Designing a nanobody against a Parcubacteria protein

The target is a mannose-6-phosphate isomerase type II C-terminal domain-containing protein from the Parcubacteria group, possibly just one domain of it.

Target sequence: MSEIKPFQVERPWGNFRQFNLNSLVTVKIVTIKKNEELSLQSHAKRAEFWKVMEGSGIIEIGNEKYNAQIGDEYNVSVGAKHRATAGPSGLTFLEIDTGNFEENDEVRYEDKYGRA

Starting nanobody: QVKLEESGGGSVQAGGSLRLSCAASGHISSNYMMGWFRQVPGKEREGVARIWATDGSTWYADSVRDRFTISQDNAKNTVYLQMNSLKLEDTAIYYCTLWDLGLGSGQPVKEVWGQGTQVTVSS

Folding the sequences together gives this model.
Amino acid sequence: MSEIKPFQVERPWGNFRQFNLNSLVTVKIVTIKKNEELSLQSHAKRAEFWKVMEGSGIIEIGNEKYNAQIGDEYNVSVGAKHRATAGPSGLTFLEIDTGNFEENDEVRYEDKYGRA
Amino acid sequence: QVKLEESGGGSVQAGGSLRLSCAASGHISSNYMMGWFRQVPGKEREGVARIWATDGSTWYADSVRDRFTISQDNAKNTVYLQMNSLKLEDTAIYYCTLWDLGLGSGQPVKEVWGQGTQVTVSS
């Protein structure tokens, strides 16, 4: 299953940015209340694409943590551990899933990170 | 290089109180979070409390909510954990942590850990 690979097309009137063309995807908007966090998790049958729409926070993918700001984009490969933590203003991101979305396709890890 | 200096650990009877301190030194951006994790030998580390330097917003694990209070003195880059009504289950090594997000969009967070301080609660 291919990951989302956005591209932009310029036109005389402006531009558009294409995320998906004629394939099945699941699209969600995820809103995390200020200072809250998602569970650390992974999925066996899907990849995820995230675009930060509002707020800021920390986005964790694999062993790396990132300062997430509006407009930032991330790909979560199949099987990759990931978590989002909202900063003081909350964190909202668009999520586009490729592959087979199943609610039970989730391995949750509690706060299992040791020192890096 | 950022360094964290922890103090305040020790032994106390159940129902007692302890106050942990953690001072950060070195170059730290204005956009960081500090906090405390704890680890019981043989178990995973768990988050205890954290505070954002930018506005003092806090988070607490459910197991310590209303008993522990995290606070900061930004002039000294220091956080404190006031631990009241201590229980046997609070016995653990407590680690101070700092996540420096920096000011650049999408940049890696710099994560720093203290050496840990033992807290032992006895009956």

The site combines strands and loops, with residues numbered sequentially along each chain. The starting binder's CDR3 runs along target K65 to N67 and reaches D72, while CDR2 meets target N35, E37 and P88. All structures here are computer models, and every binding outcome is a prediction drawn from them. Each trial mutates the baseline, the best design so far.

1. What follows from L to T at position 101, L to Y at 103 and S to K at 105, all in CDR3? Result: The trio is predicted to weaken binding greatly, and no reliable complex emerges. In the baseline, L101 rests against target I58 and N67, and S105 hydrogen-bonds to target D72. Losing either interaction could be costly.

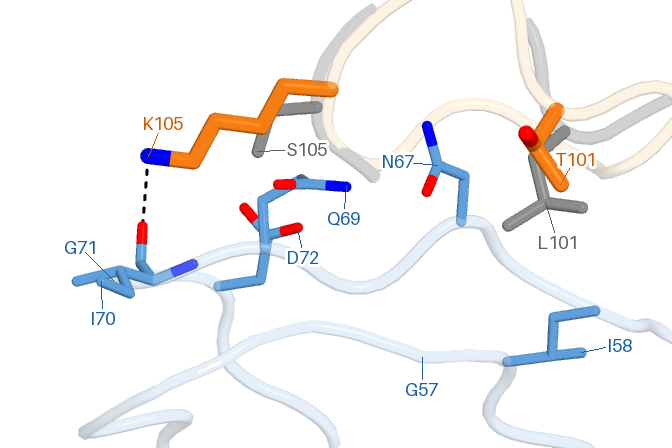
Binder positions 101 (L to T) and 105 (S to K) near target I58, N67, Q69 and D72, with old side chains gray, new ones orange and target residues blue. In every panel, a dashed line is a polar contact in that particular model; some don't hold up in repeat predictions, and the text doesn't count them.

2. What about L to P at position 103 and G to N at 106, in CDR3? Result: Binding is predicted to weaken. N106 keeps glycine's backbone hydrogen bonds to target N67 and D72 and adds one to target Y74, while P103 remains peripheral. However, framework contacts with target K112 and R115 disappear, and either mutation might strain the loop.

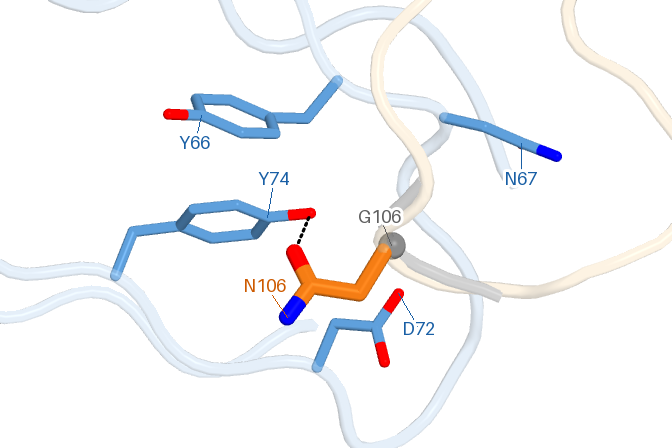
G to N at position 106, beside target N67, D72 and Y74.

3. How does the binder fare with S to D at position 57 and T to D at 58 in CDR2, plus L to P at 103? Result: Predicted binding falls sharply, leaving its placement uncertain. S57 originally lies against target P88, and T58 grazes target N35. Adjacent negative charges may suit this surface poorly, though the proline could also contribute.

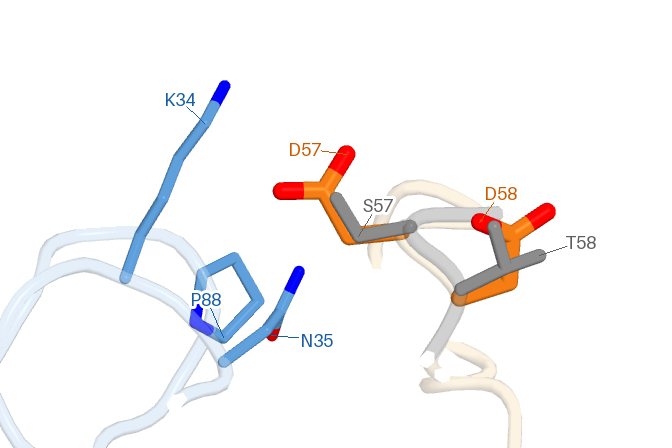
S to D at position 57 and T to D at 58, near target K34, N35 and P88.

4. Does M to L at position 33, in CDR1, matter? Result: Predicted binding is essentially unchanged, and the baseline stays. Both hydrophobic side chains only brush target I58.

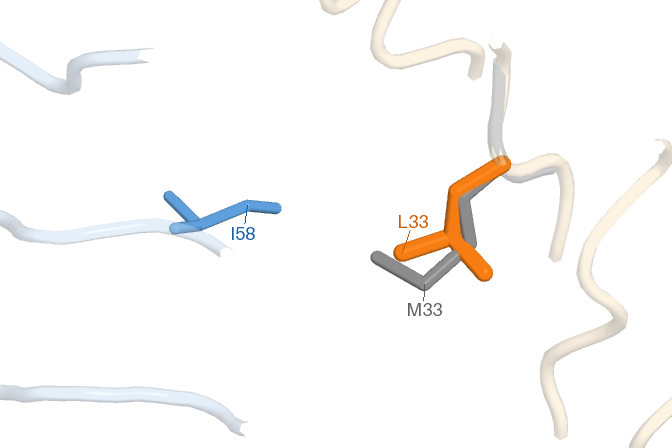
M to L at position 33, near target I58.

5. What do N to Y at position 31 in CDR1 and S to R at 57 do? Result: They are predicted to weaken binding severely, with no dependable arrangement modelled. N31 sits at the fringe near target N67, and S57 against target P88. Either larger replacement may crowd the interface.

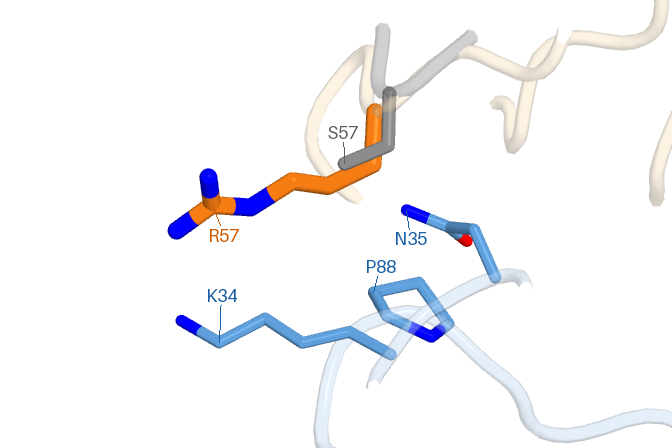
S to R at position 57, near target K34, N35 and P88.

6. What happens with just L to T at position 101 and S to K at 105? Result: Again, a large loss of binding is predicted, without a reliable complex, so trial 1's tyrosine is not needed for the drop. Threonine offers target I58 less hydrophobic surface, and lysine may be too long to replace serine's bond to target D72.

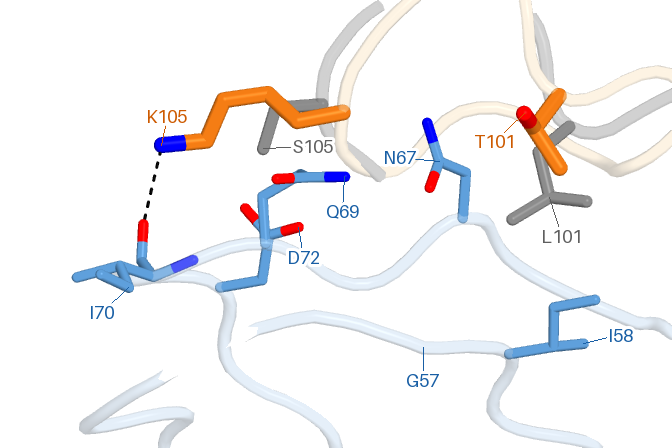
L to T at position 101 and S to K at 105, near target I58, N67 and D72.

7. What comes of N to L at position 31 and E to P at 111 in CDR3? Result: Binding is predicted to be much weaker, and the binder's placement is unresolved. Proline cannot make E111's salt bridge to target K65, a plausible cause, although L31 may share responsibility.

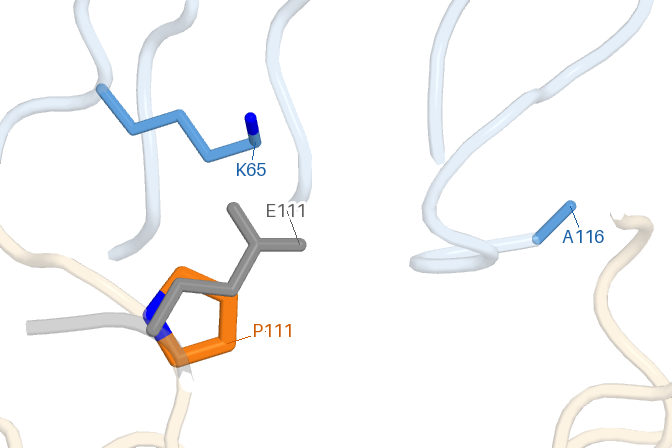
E to P at position 111, near target K65 and A116.

8. What is the effect of W to Q at position 59, in CDR2? Result: Predicted binding stays about level, so the baseline remains. Tryptophan skims target N35 and E36, whereas glutamine hydrogen-bonds to N35's backbone and touches target Y113. Lost framework contacts with target K112 and R115 may offset these gains.

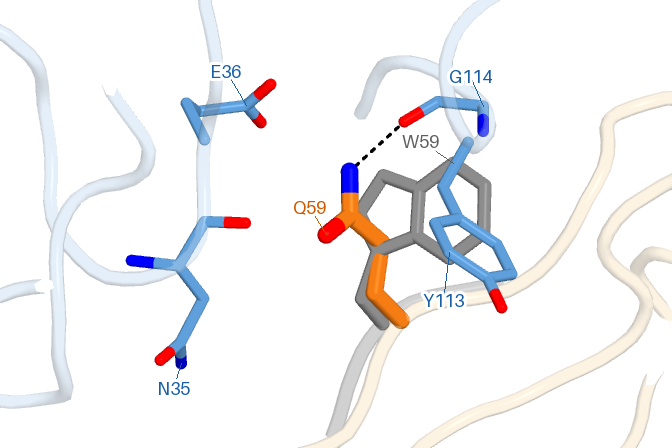
W to Q at position 59, near target N35, E36 and Y113.

9. How do W to L at position 99 and G to R at 104, in CDR3, compare? Result: The pair is predicted to strengthen binding and becomes the baseline. W99's contact with target K65 gives way to a slight touch of L99 on target I58, and R104 keeps glycine's backbone bond to target N67. Framework contacts with target K112 and R115 vanish, including an unfavorable approach of binder R45 to R115. That relief may help, but it also occurs without benefit in trials 2 and 8.

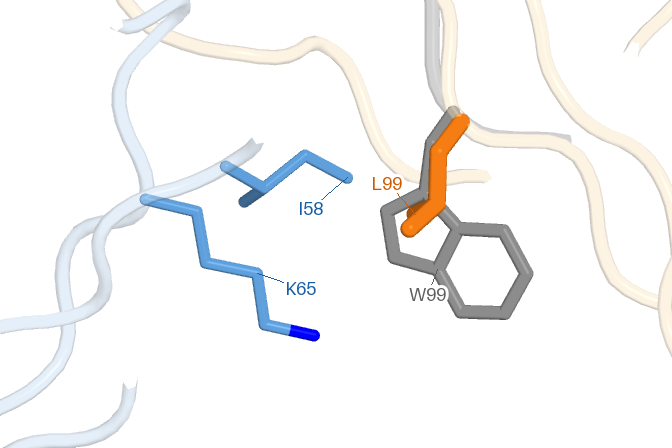
W to L at position 99, near target I58 and K65.

10. What about R to F at position 50 and D to E at 55 in CDR2, with L to E at 101? Result: Predicted binding drops steeply, and no trustworthy complex forms. Phenylalanine cannot reproduce R50's salt bridge to target E37, and E101 would put charge beside hydrophobic target I58. Lengthening D55, which rests against target P88, has an unknown share.

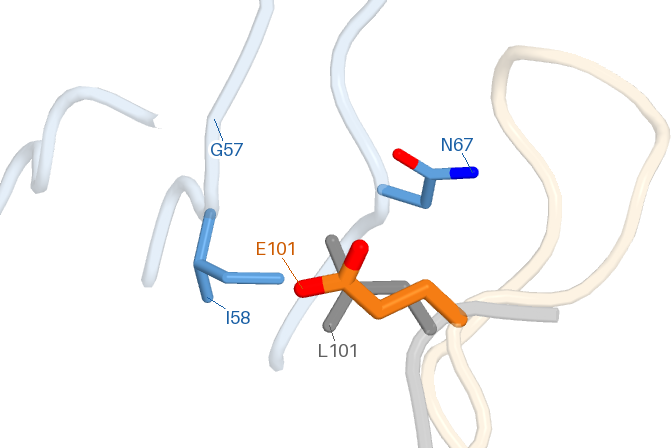
L to E at position 101, near target G57, I58 and N67.

11. What follows from D to V at position 55, S to H at 105 and Q to H at 107? Result: The set is predicted to weaken binding. H105 still hydrogen-bonds to target D72, but V55 loosens its contact with target P88. Positions 106 and 107 lose their backbone pairing with target N67, suggesting a displaced CDR3.

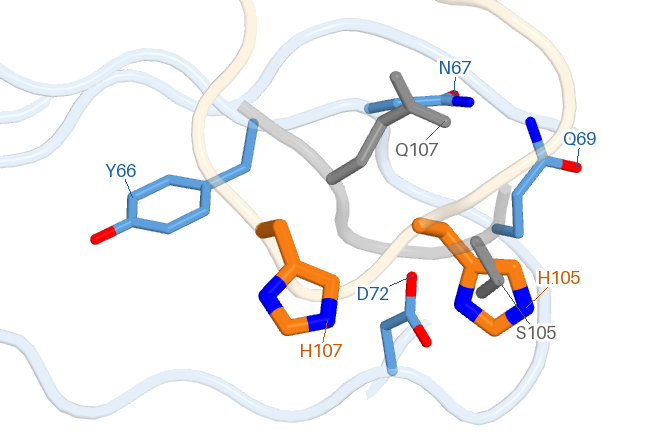
S to H at position 105 and Q to H at 107, near target Y66, N67, Q69 and D72.

12. Does T to S at position 58 make a difference? Result: Binding is predicted to hold roughly steady, and threonine stays. Both residues merely graze target N35, so the methyl group seems dispensable.

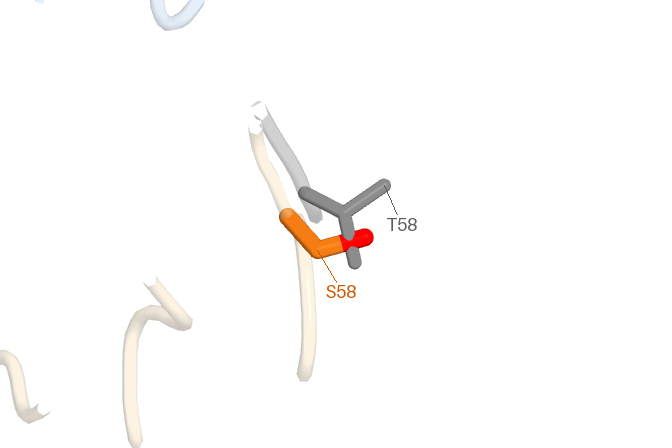
T to S at position 58, with no target residue near enough to draw.

13. What does G to V at position 106 do? Result: This single mutation is predicted to weaken binding greatly, leaving no reliable complex. G106 hydrogen-bonds through its backbone to target N67 and D72, and branched valine probably hinders that close approach.

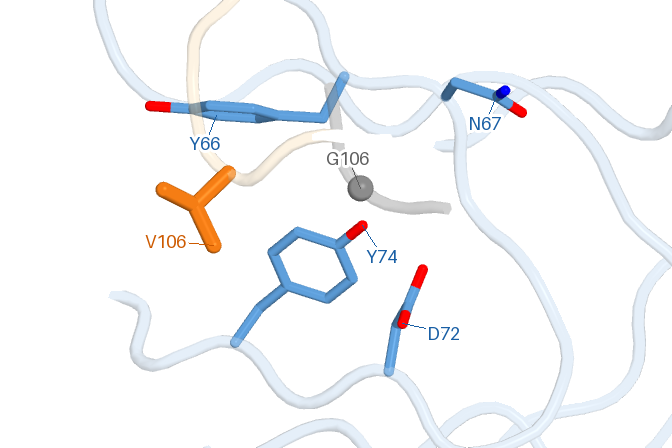
G to V at position 106, overlaid on the baseline's pose near target N67, D72 and Y74.

14. And G to S at position 106? Result: Weaker binding is predicted, though less drastically than with valine. The backbone bonds to target N67 and D72 persist, so contacts do not explain the loss. The loop may need a backbone shape that glycine adopts most easily.

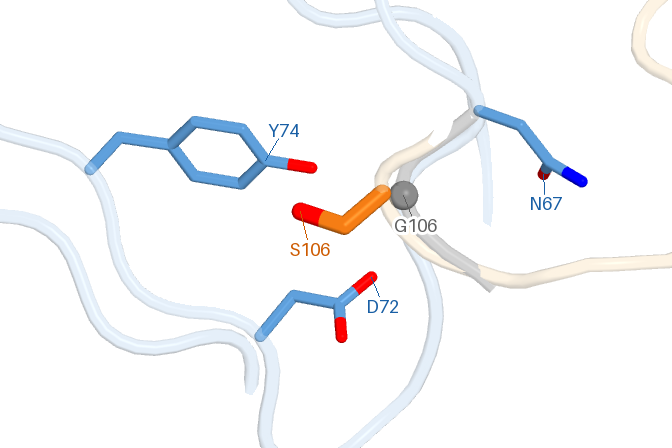
G to S at position 106, beside target N67, D72 and Y74.

15. How do S to F at position 57, L to K at 103 and V to L at 109 fare? Result: Together they are predicted to weaken binding markedly, with the binder's position left uncertain. V109 pairs its backbone with target K65 and nestles against target Y66. Leucine could disturb that fit, or F57 could crowd target P88, and a role for the peripheral K103 is not excluded.

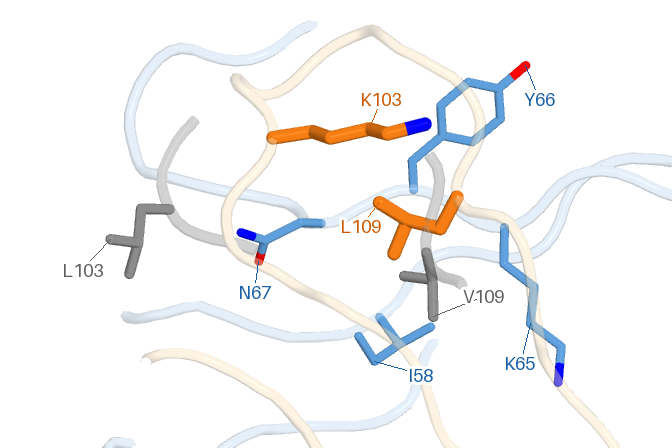
V to L at position 109 and L to K at 103, near target I58, K65, Y66 and N67.

16. What is the effect of P to K at position 108, in CDR3? Result: Binding is predicted to strengthen, making this the baseline. Proline only skims target K65 and Y66, whereas lysine lies against target E64 and Y66. Its long chain probably adds packing, and its charge may complement E64, although no salt bridge is modelled.

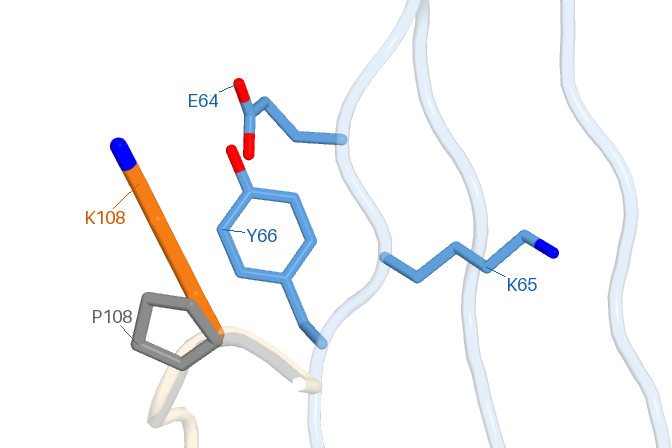
P to K at position 108, beside target E64, K65 and Y66.

17. What happens with L to F at position 101 and S to L at 105? Result: Predicted binding is far weaker, with no settled complex. Phenylalanine may be too bulky for leucine's place against target I58, and L105 cannot replace serine's hydrogen bond to target D72.

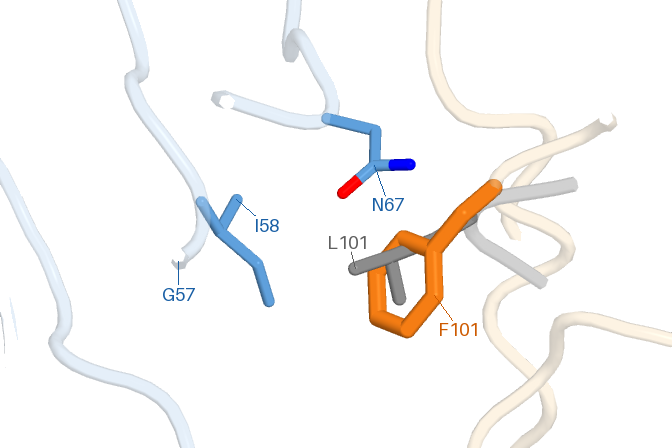
L to F at position 101, near target G57, I58 and N67.

18. What comes of M to L at position 33, T to A at 58 and W to Q at 59? Result: The combination is predicted to strengthen binding and becomes the baseline. L33 still brushes target I58, A58 has no consistent contact, and Q59 keeps tryptophan's contact with target N35 but leaves target K112. Binder F37 and R50 now meet target Y113, and R50 loses both its bond to N35 and its repulsive approach to K112. This rearrangement may explain the gain, but no single mutation earns the credit, since L33 and Q59 are each neutral on the earlier baseline and A58 is untested alone.

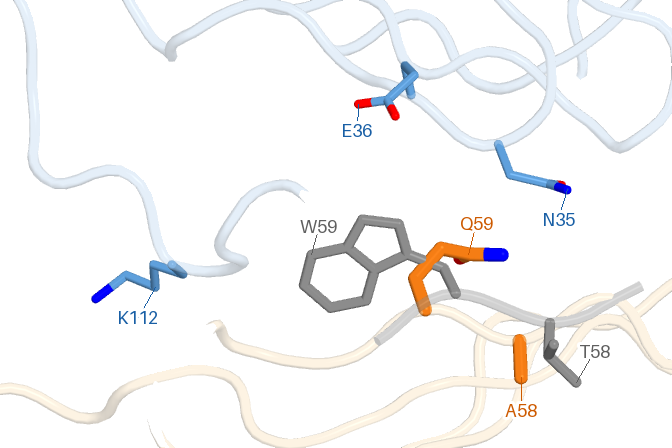
W to Q at position 59 and T to A at 58, near target N35, E36 and K112.

19. What about R to K at position 104 and K to S at 108? Result: These mutations are predicted to weaken binding. K104 preserves the backbone bond to target N67, while S108 gives up lysine's packing against target E64 and Y66. That loss is the likelier cause, consistent with trial 16.

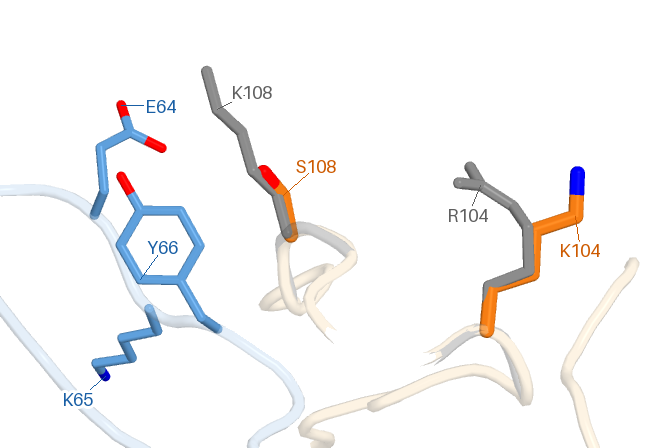
R to K at position 104 and K to S at 108, near target E64, K65 and Y66.

The best design comes from trial 18 and carries L33, A58, Q59, L99, R104 and K108. Its modelled interface is confident, and it is predicted to bind far more strongly than the start.

Final nanobody: QVKLEESGGGSVQAGGSLRLSCAASGHISSNYLMGWFRQVPGKEREGVARIWATDGSAQYADSVRDRFTISQDNAKNTVYLQMNSLKLEDTAIYYCTLLDLGLRSGQKVKEVWGQGTQVTVSS

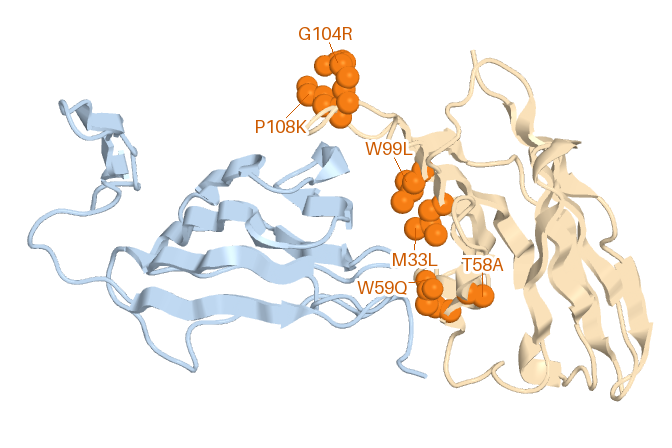
The final complex, with the target pale blue, the binder pale orange and side chains changed from the start as orange spheres.

The predictions favor a CDR3 whose backbone pairs with target K65 and N67, with glycine at binder position 106 and a long side chain such as lysine at 108, against target E64 and Y66. They also favor keeping hydrophobic L101 against target I58, small polar S105 at target D72, V109 at target Y66 and acidic E111 opposite target K65, although these are only changed alongside other mutations.

In CDR2, the best model pairs basic R50 with target E37 and lays aromatic W52, never varied, across target I58, G87 and P88. Binder positions 33, 58 and 59 tolerate some change. The predictions argue against adding a side chain at 106 and, less conclusively, against bulk or charge at 57, replacing L101, or removing the salt bridges.